Client: The target is the bacteriocin resistance YdeI/OmpD-like protein: MPSKNISEGVVHRLPNDLRKTLLADENTLELWENITPLARNEWICWVEDAKREDTRLKRINRVSSDLKAGKRRPCCWPGCPHRKK

The starting minibinder is: SMSEEELRAEAKLIIDEIMAKKPSRAEVERALRHYKALLRKTDDPETIELLKFIIEALEEWLAEN

Computed backbone of the complex, before any changes:
Amino acid sequence: MPSKNISEGVVHRLPNDLRKTLLADENTLELWENITPLARNEWICWVEDAKREDTRLKRINRVSSDLKAGKRRPCCWPGCPHRKK
Amino acid sequence: SMSEEELRAEAKLIIDEIMAKKPSRAEVERALRHYKALLRKTDDPETIELLKFIIEALEEWLAEN
């Protein structure tokens, strides 16, 4: 039920902590379901790229706030220099 | 579902965001490999078409730079 009711990315499964955040807010979940599979894949990749737990939690919360602000993709696409160490 | 025109517009937004970061040639080649790998892993027609537009634009950039 949970994994089948929330859209995932192209190659990335939806991690449990992000899933809980999306389920906690109907508006956020609706926005998540209205972006492209490629965009969802990029949000998941961005969250999972965090090395530190506190950064990961900040990115998870930022997915919700950025979606509500009308953003459809994270600021950093896969392979973006900004995301790399 | 998105029309071809909407998918082209979405691809352009993605490309504009990539290029605003002033990527090196090597970074663009890495992005191209990434999108090609995703293309091989999806069977969703809209995602396939969007990826093809992104790939086309990146290849054109590499041919010119």

Consultant: Every structure, and every rise, fall or lack of change in binding, is a computational estimate rather than a measurement.

Client: Round one mutates the binder from E to D at position 10 and A to G at position 31.

Consultant: Computed binding goes up sharply, making this the incumbent. In helix 1, the shorter D10 keeps the salt bridge to target R73 but loses the one to R72. In helix 2, G31 only grazes target W77, where alanine packed, while binder K21 now meets that ring. Binder Y35 trades target L38 for P78. Removing the methyl may let the target loop settle closer, though neither mutation is isolated.

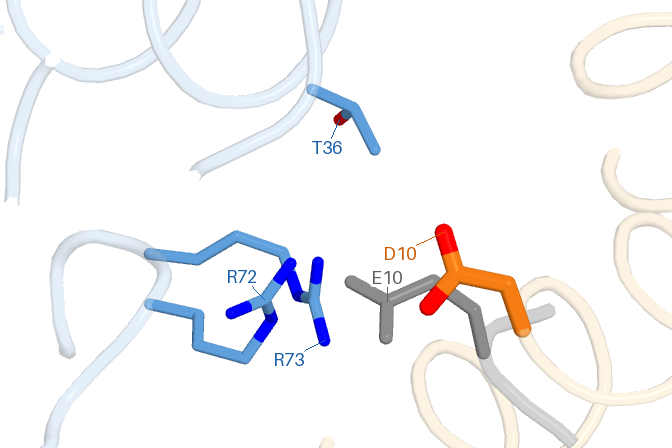
E to D at position 10 near target T36, R72 and R73, with the old side chain gray, the new orange and target residues blue. Dashes in these pictures mark polar contacts in a single prediction; the text follows the consensus of the predictions, so the two can differ.

Client: What about L to D at position 50?

Consultant: Predicted affinity decreases steeply. This helix 3 leucine rests against target L38, which aspartate hardly reaches. A hydrophobic contact seems to be lost without compensation in this pose.

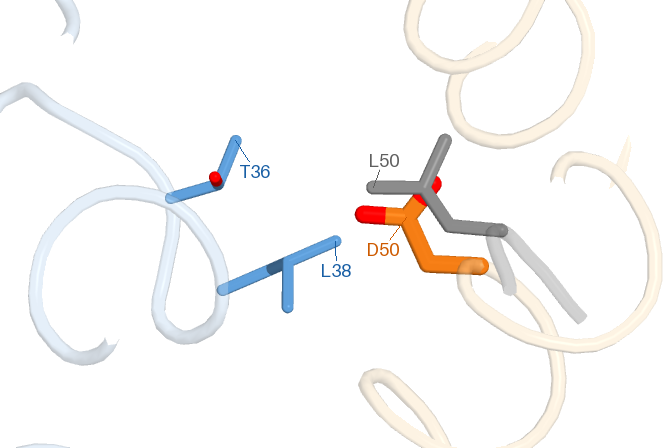
L to D at position 50, beside target T36 and L38.

Client: And Y to P at position 35, together with L to D at position 50?

Consultant: Computed binding goes far down. Binder Y35, in helix 2, lies against target W77 and P78, and the variant has no reliable placement. The aspartate is already costly alone, so the proline's share is unknown.

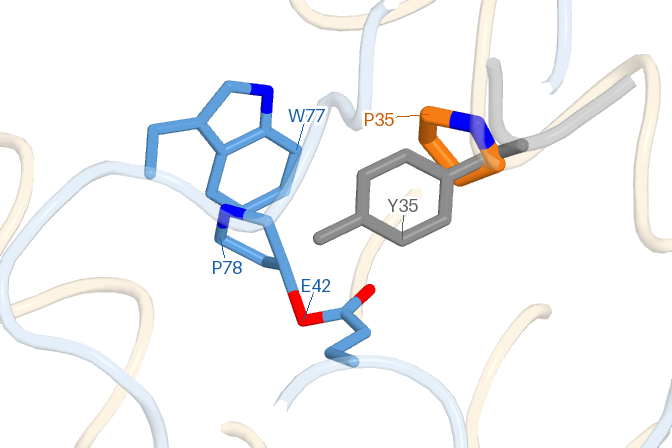
Y to P at position 35, with target E42, W77 and P78.

Client: Next are R to Q at position 30, H to W at position 34 and L to V at position 38.

Consultant: Predicted affinity decreases greatly. Along the incumbent's helix 2, R30 touches target G79, H34 hydrogen-bonds to target E42, and L38 meets target V11. Tryptophan may be too bulky for the histidine's polar site, but the new pose is too uncertain to tell.

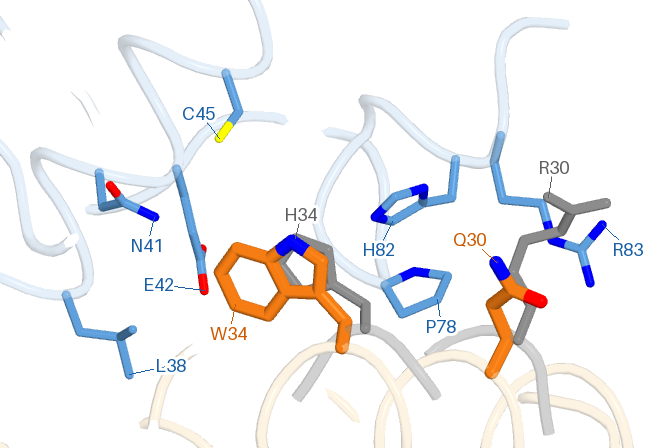
H to W at position 34 and R to Q at position 30, near target E42, P78 and R83.

Client: How do M to F at position 2 and I to M at position 18 fare?

Consultant: Computed binding goes down heavily, with no dependable pose. Binder M2, in a loop, merely brushes target T36, whereas I18 packs against target W77. Flexible methionine might support that ring less well than branched isoleucine.

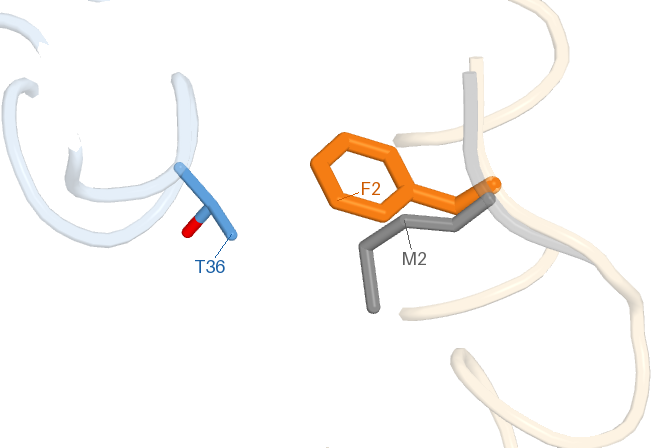
M to F at position 2, overlaid on the earlier pose near target T36.

Client: What of I to V at position 14 with E to R at position 27?

Consultant: A large decrease in predicted affinity follows. Binder I14 contacts target R73, and binder E27 contacts target P81. Either shortening the first or reversing the second's charge could hurt; the variant's contacts are unresolved.

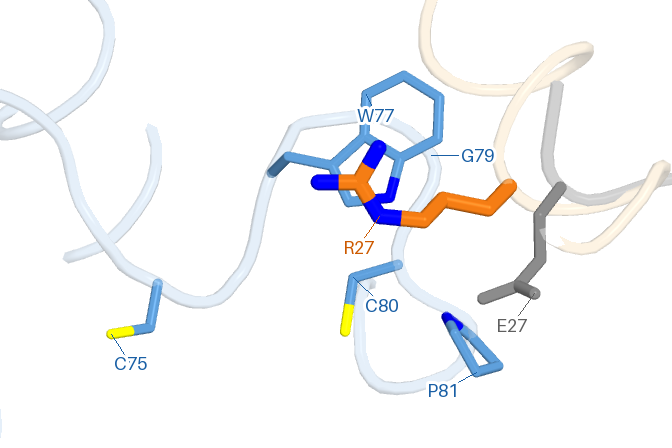
E to R at position 27, overlaid on the earlier pose near target W77 and P81.

Client: And T to E at position 42 alone?

Consultant: Computed binding goes down sharply. This binder loop threonine sits against target V10. No convincing pose emerges, but a longer, charged side chain plausibly suits that hydrophobic neighbor poorly.

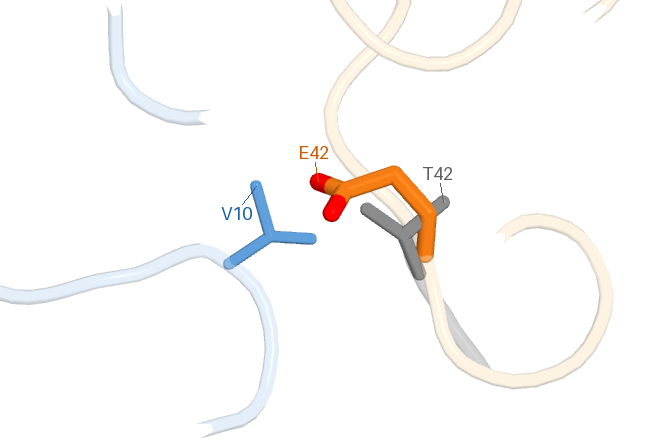
T to E at position 42, overlaid on the earlier pose beside target V10.

Client: Round eight has R to E at position 30 and K to L at position 41.

Consultant: Predicted affinity decreases markedly, so the first round's design remains the incumbent. Its R30 meets target G79 and its K41 meets target V11. Both positive charges disappear, but without a trustworthy pose, charge and shape cannot be separated.

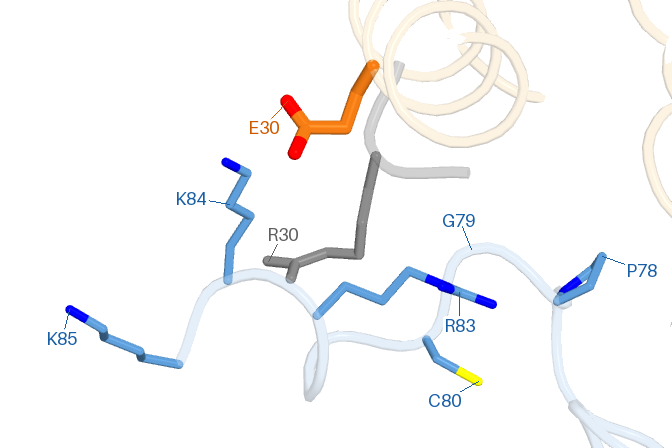
R to E at position 30, near target G79, R83, K84 and K85.

Client: Now take I to Y at position 14, K to G at position 21 and L to D at position 50.

Consultant: Predicted affinity increases, and all three carry forward. The pose shifts. Binder Y14 keeps isoleucine's contact with target R73, adds C75 and hydrogen-bonds to W77, while binder G21 gives up lysine's contact with that tryptophan. Binder D50 touches target L38, hydrogen-bonds to T36 and forms a salt bridge with R73. Binder D10 also regains target R72, and E17 switches from target R73 to K71. The previously costly aspartate now has polar partners, which may explain its acceptance, although the gain belongs to the combination.

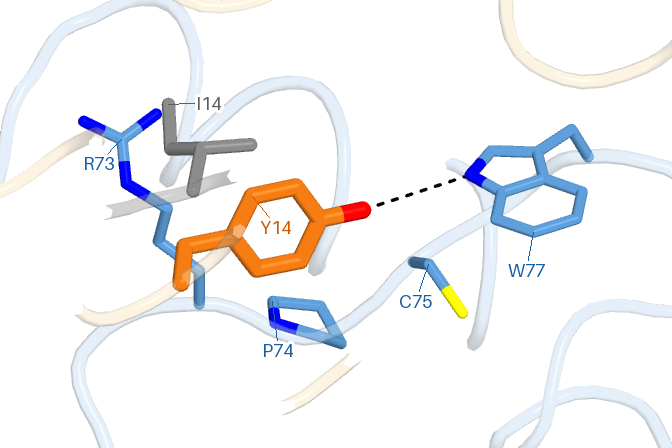
I to Y at position 14, with target R73, P74, C75 and W77.

Client: What does Y to P at position 35 do in this background?

Consultant: Computed binding goes up, giving a new incumbent. The tyrosine's packing and hydrogen bond with target W77 vanish, and proline makes no lasting contact. However, binder V28 now reaches target W77, E27 reaches target P78, and E17 reaches target C75. Proline usually disturbs helices, so a local adjustment of helix 2 may improve the fit elsewhere.

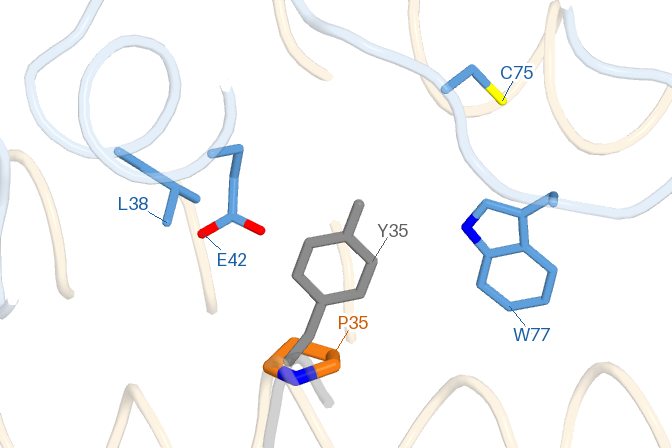
Y to P at position 35, with target L38, E42, C75 and W77.

Client: How about E to W at position 27, T to W at position 42 and T to R at position 47?

Consultant: Predicted affinity decreases steeply, and the placement becomes uncertain. Binder E27 lies against target P78; binder T47, in helix 3, contacts target V10, which binder T42 only skims. Three larger side chains may crowd these sites.

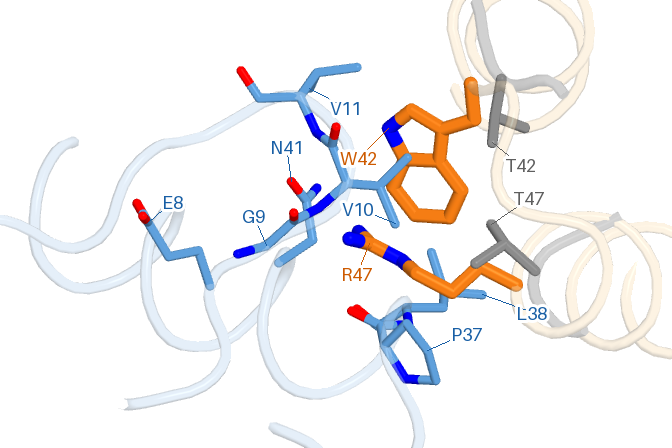
T to R at position 47 and T to W at position 42, overlaid on the earlier pose near target V10, V11 and P37.

Client: And D to S at position 10 with I to F at position 18?

Consultant: Computed binding goes down a long way. Serine cannot reproduce the aspartate's salt bridges to target R72 and R73, and phenylalanine may fit poorly where isoleucine meets target W77. Both explanations are inferences, since no firm pose is found.

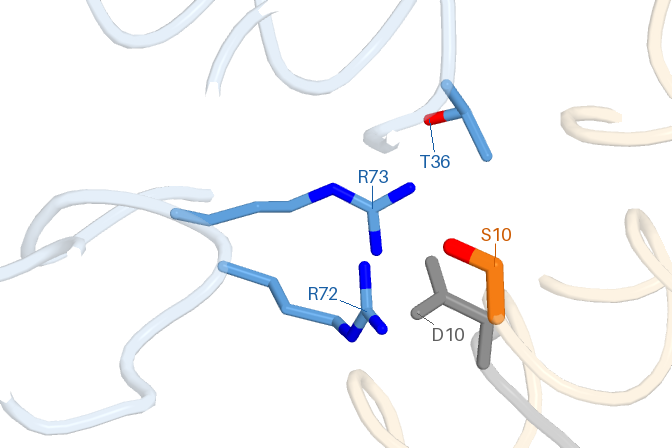
D to S at position 10, near target T36, R72 and R73.

Client: This round combines M to F at position 2, V to A at position 28 and K to M at position 41.

Consultant: Predicted affinity decreases greatly. Binder F2 packs against target I35 and T36, where methionine made little contact, but A28 loses target W77, and position 41 moves from target V11 to R83. Binder Y14 also loses target C75 and its hydrogen bond to W77. Those losses apparently outweigh the added packing.

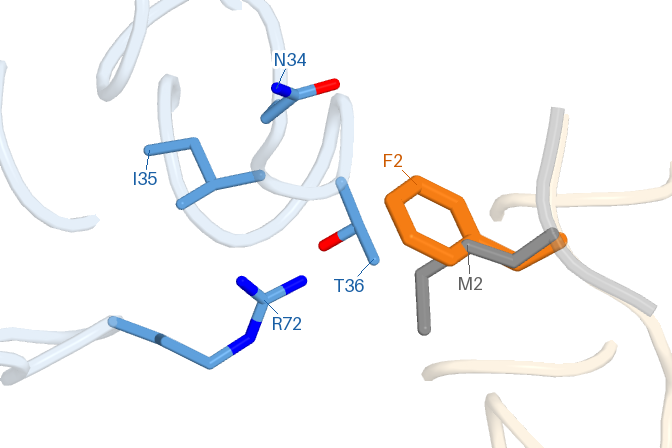
M to F at position 2, near target N34, I35, T36 and R72.

Client: What happens with L to K at position 38 and D to S at position 50?

Consultant: Computed binding goes down sharply, leaving no credible pose. Lysine puts charge where the binder's leucine meets target V11, and serine cannot keep the salt bridge to target R73. Either could be responsible.

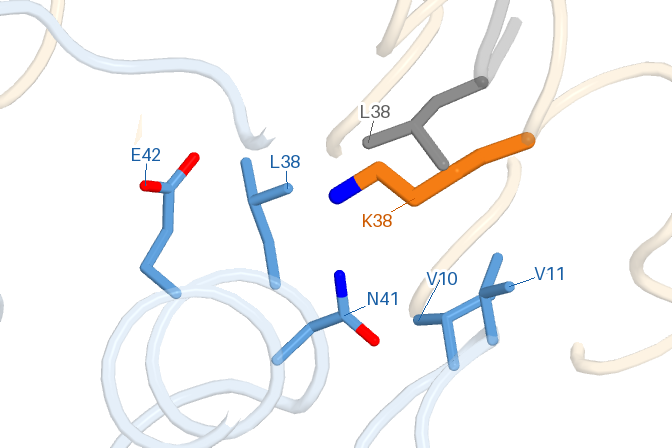
L to K at binder position 38, near target V10, V11 and L38.

Client: Consider L to V at position 7, V to Y at position 28 and K to R at position 41.

Consultant: The decrease in predicted affinity is large. In the incumbent, L7 of helix 1 grazes target T36, V28 meets target W77, and K41 meets target V11. Tyrosine may overfill the valine's space, but the variant cannot be placed reliably.

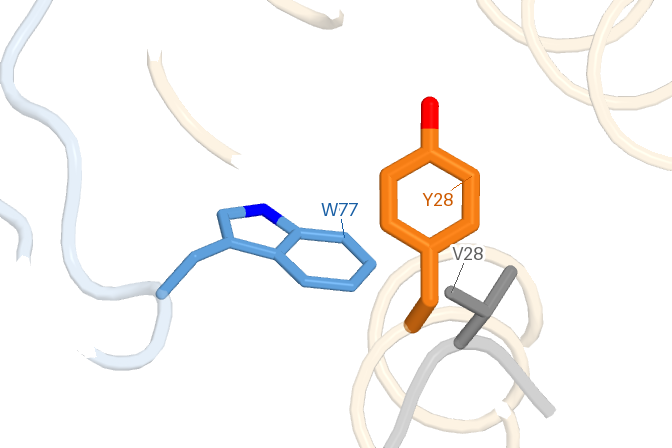
V to Y at position 28, overlaid on the earlier pose beside target W77.

Client: What about Y to V at position 14 and P to Y at position 35?

Consultant: Computed binding goes far down. Binder V14 retains target R73 but loses C75 and the hydrogen bond to W77, while binder E17 loses target K71 and C75. The restored Y35 hydrogen-bonds to target E42, apparently too little to compensate, and it also undoes an earlier favorable mutation.

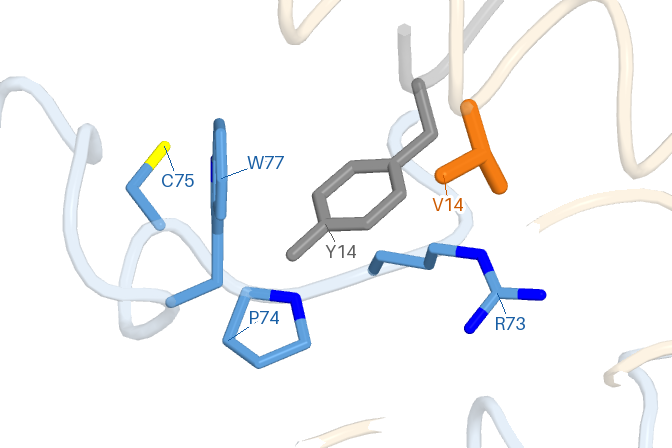
Y to V at position 14, with target R73, P74, C75 and W77.

Client: And L to R at position 38 with T to L at position 47?

Consultant: Predicted affinity decreases heavily. Binder L38 and T47 cover target V11 and V10 respectively. Arginine, like lysine, may be a poor match for this hydrophobic patch, but neither appears alone, and the new contacts are uncertain.

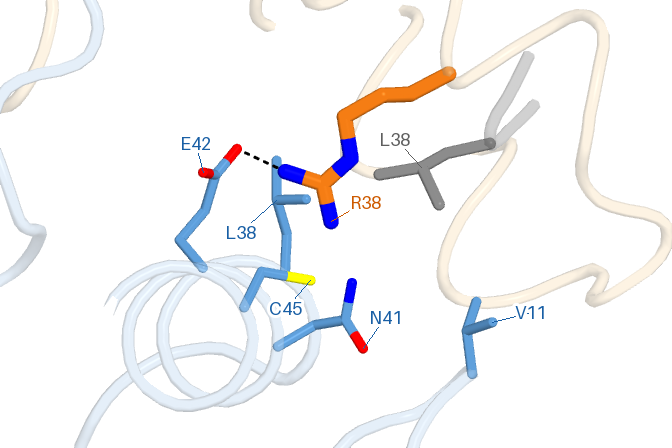
L to R at binder position 38, near target V11, L38 and E42.

Client: Which design is best overall?

Consultant: The incumbent from round ten, with predicted affinity far above the start: SMSEEELRADAKLYIDEIMAGKPSRAEVERGLRHPKALLRKTDDPETIEDLKFIIEALEEWLAEN

It carries D10, Y14, G21, G31, P35 and D50.

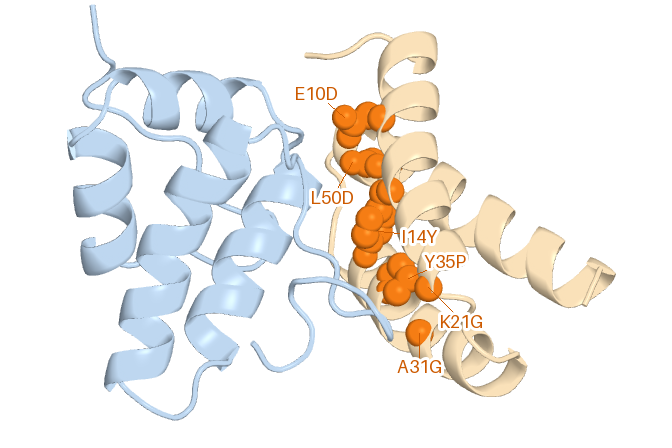
The final complex, with the target pale blue, the binder pale orange and side chains differing from the start as orange spheres.

Client: So what does this target want from a binder?

Consultant: The predictions favor acids at binder positions 10, 17 and 50, facing target K71, R72 and R73, provided the pose gives D50 polar partners. Around target W77, they favor a hydrogen-bonding tyrosine at binder position 14 and the branched hydrophobic side chains of I18 and V28. Binder H34 supplies a hydrogen bond to target E42, binder L38, K41 and T47 cover target V10 and V11, and binder L51 meets target L38.

They argue against glutamate at binder position 42 and, less certainly because the mutations come in groups, against positive charge at 38, resizing 28, or added bulk at 27, 34 and 47. Proline at 35 is favored in the shifted pose, so it should be judged together with the surrounding mutations.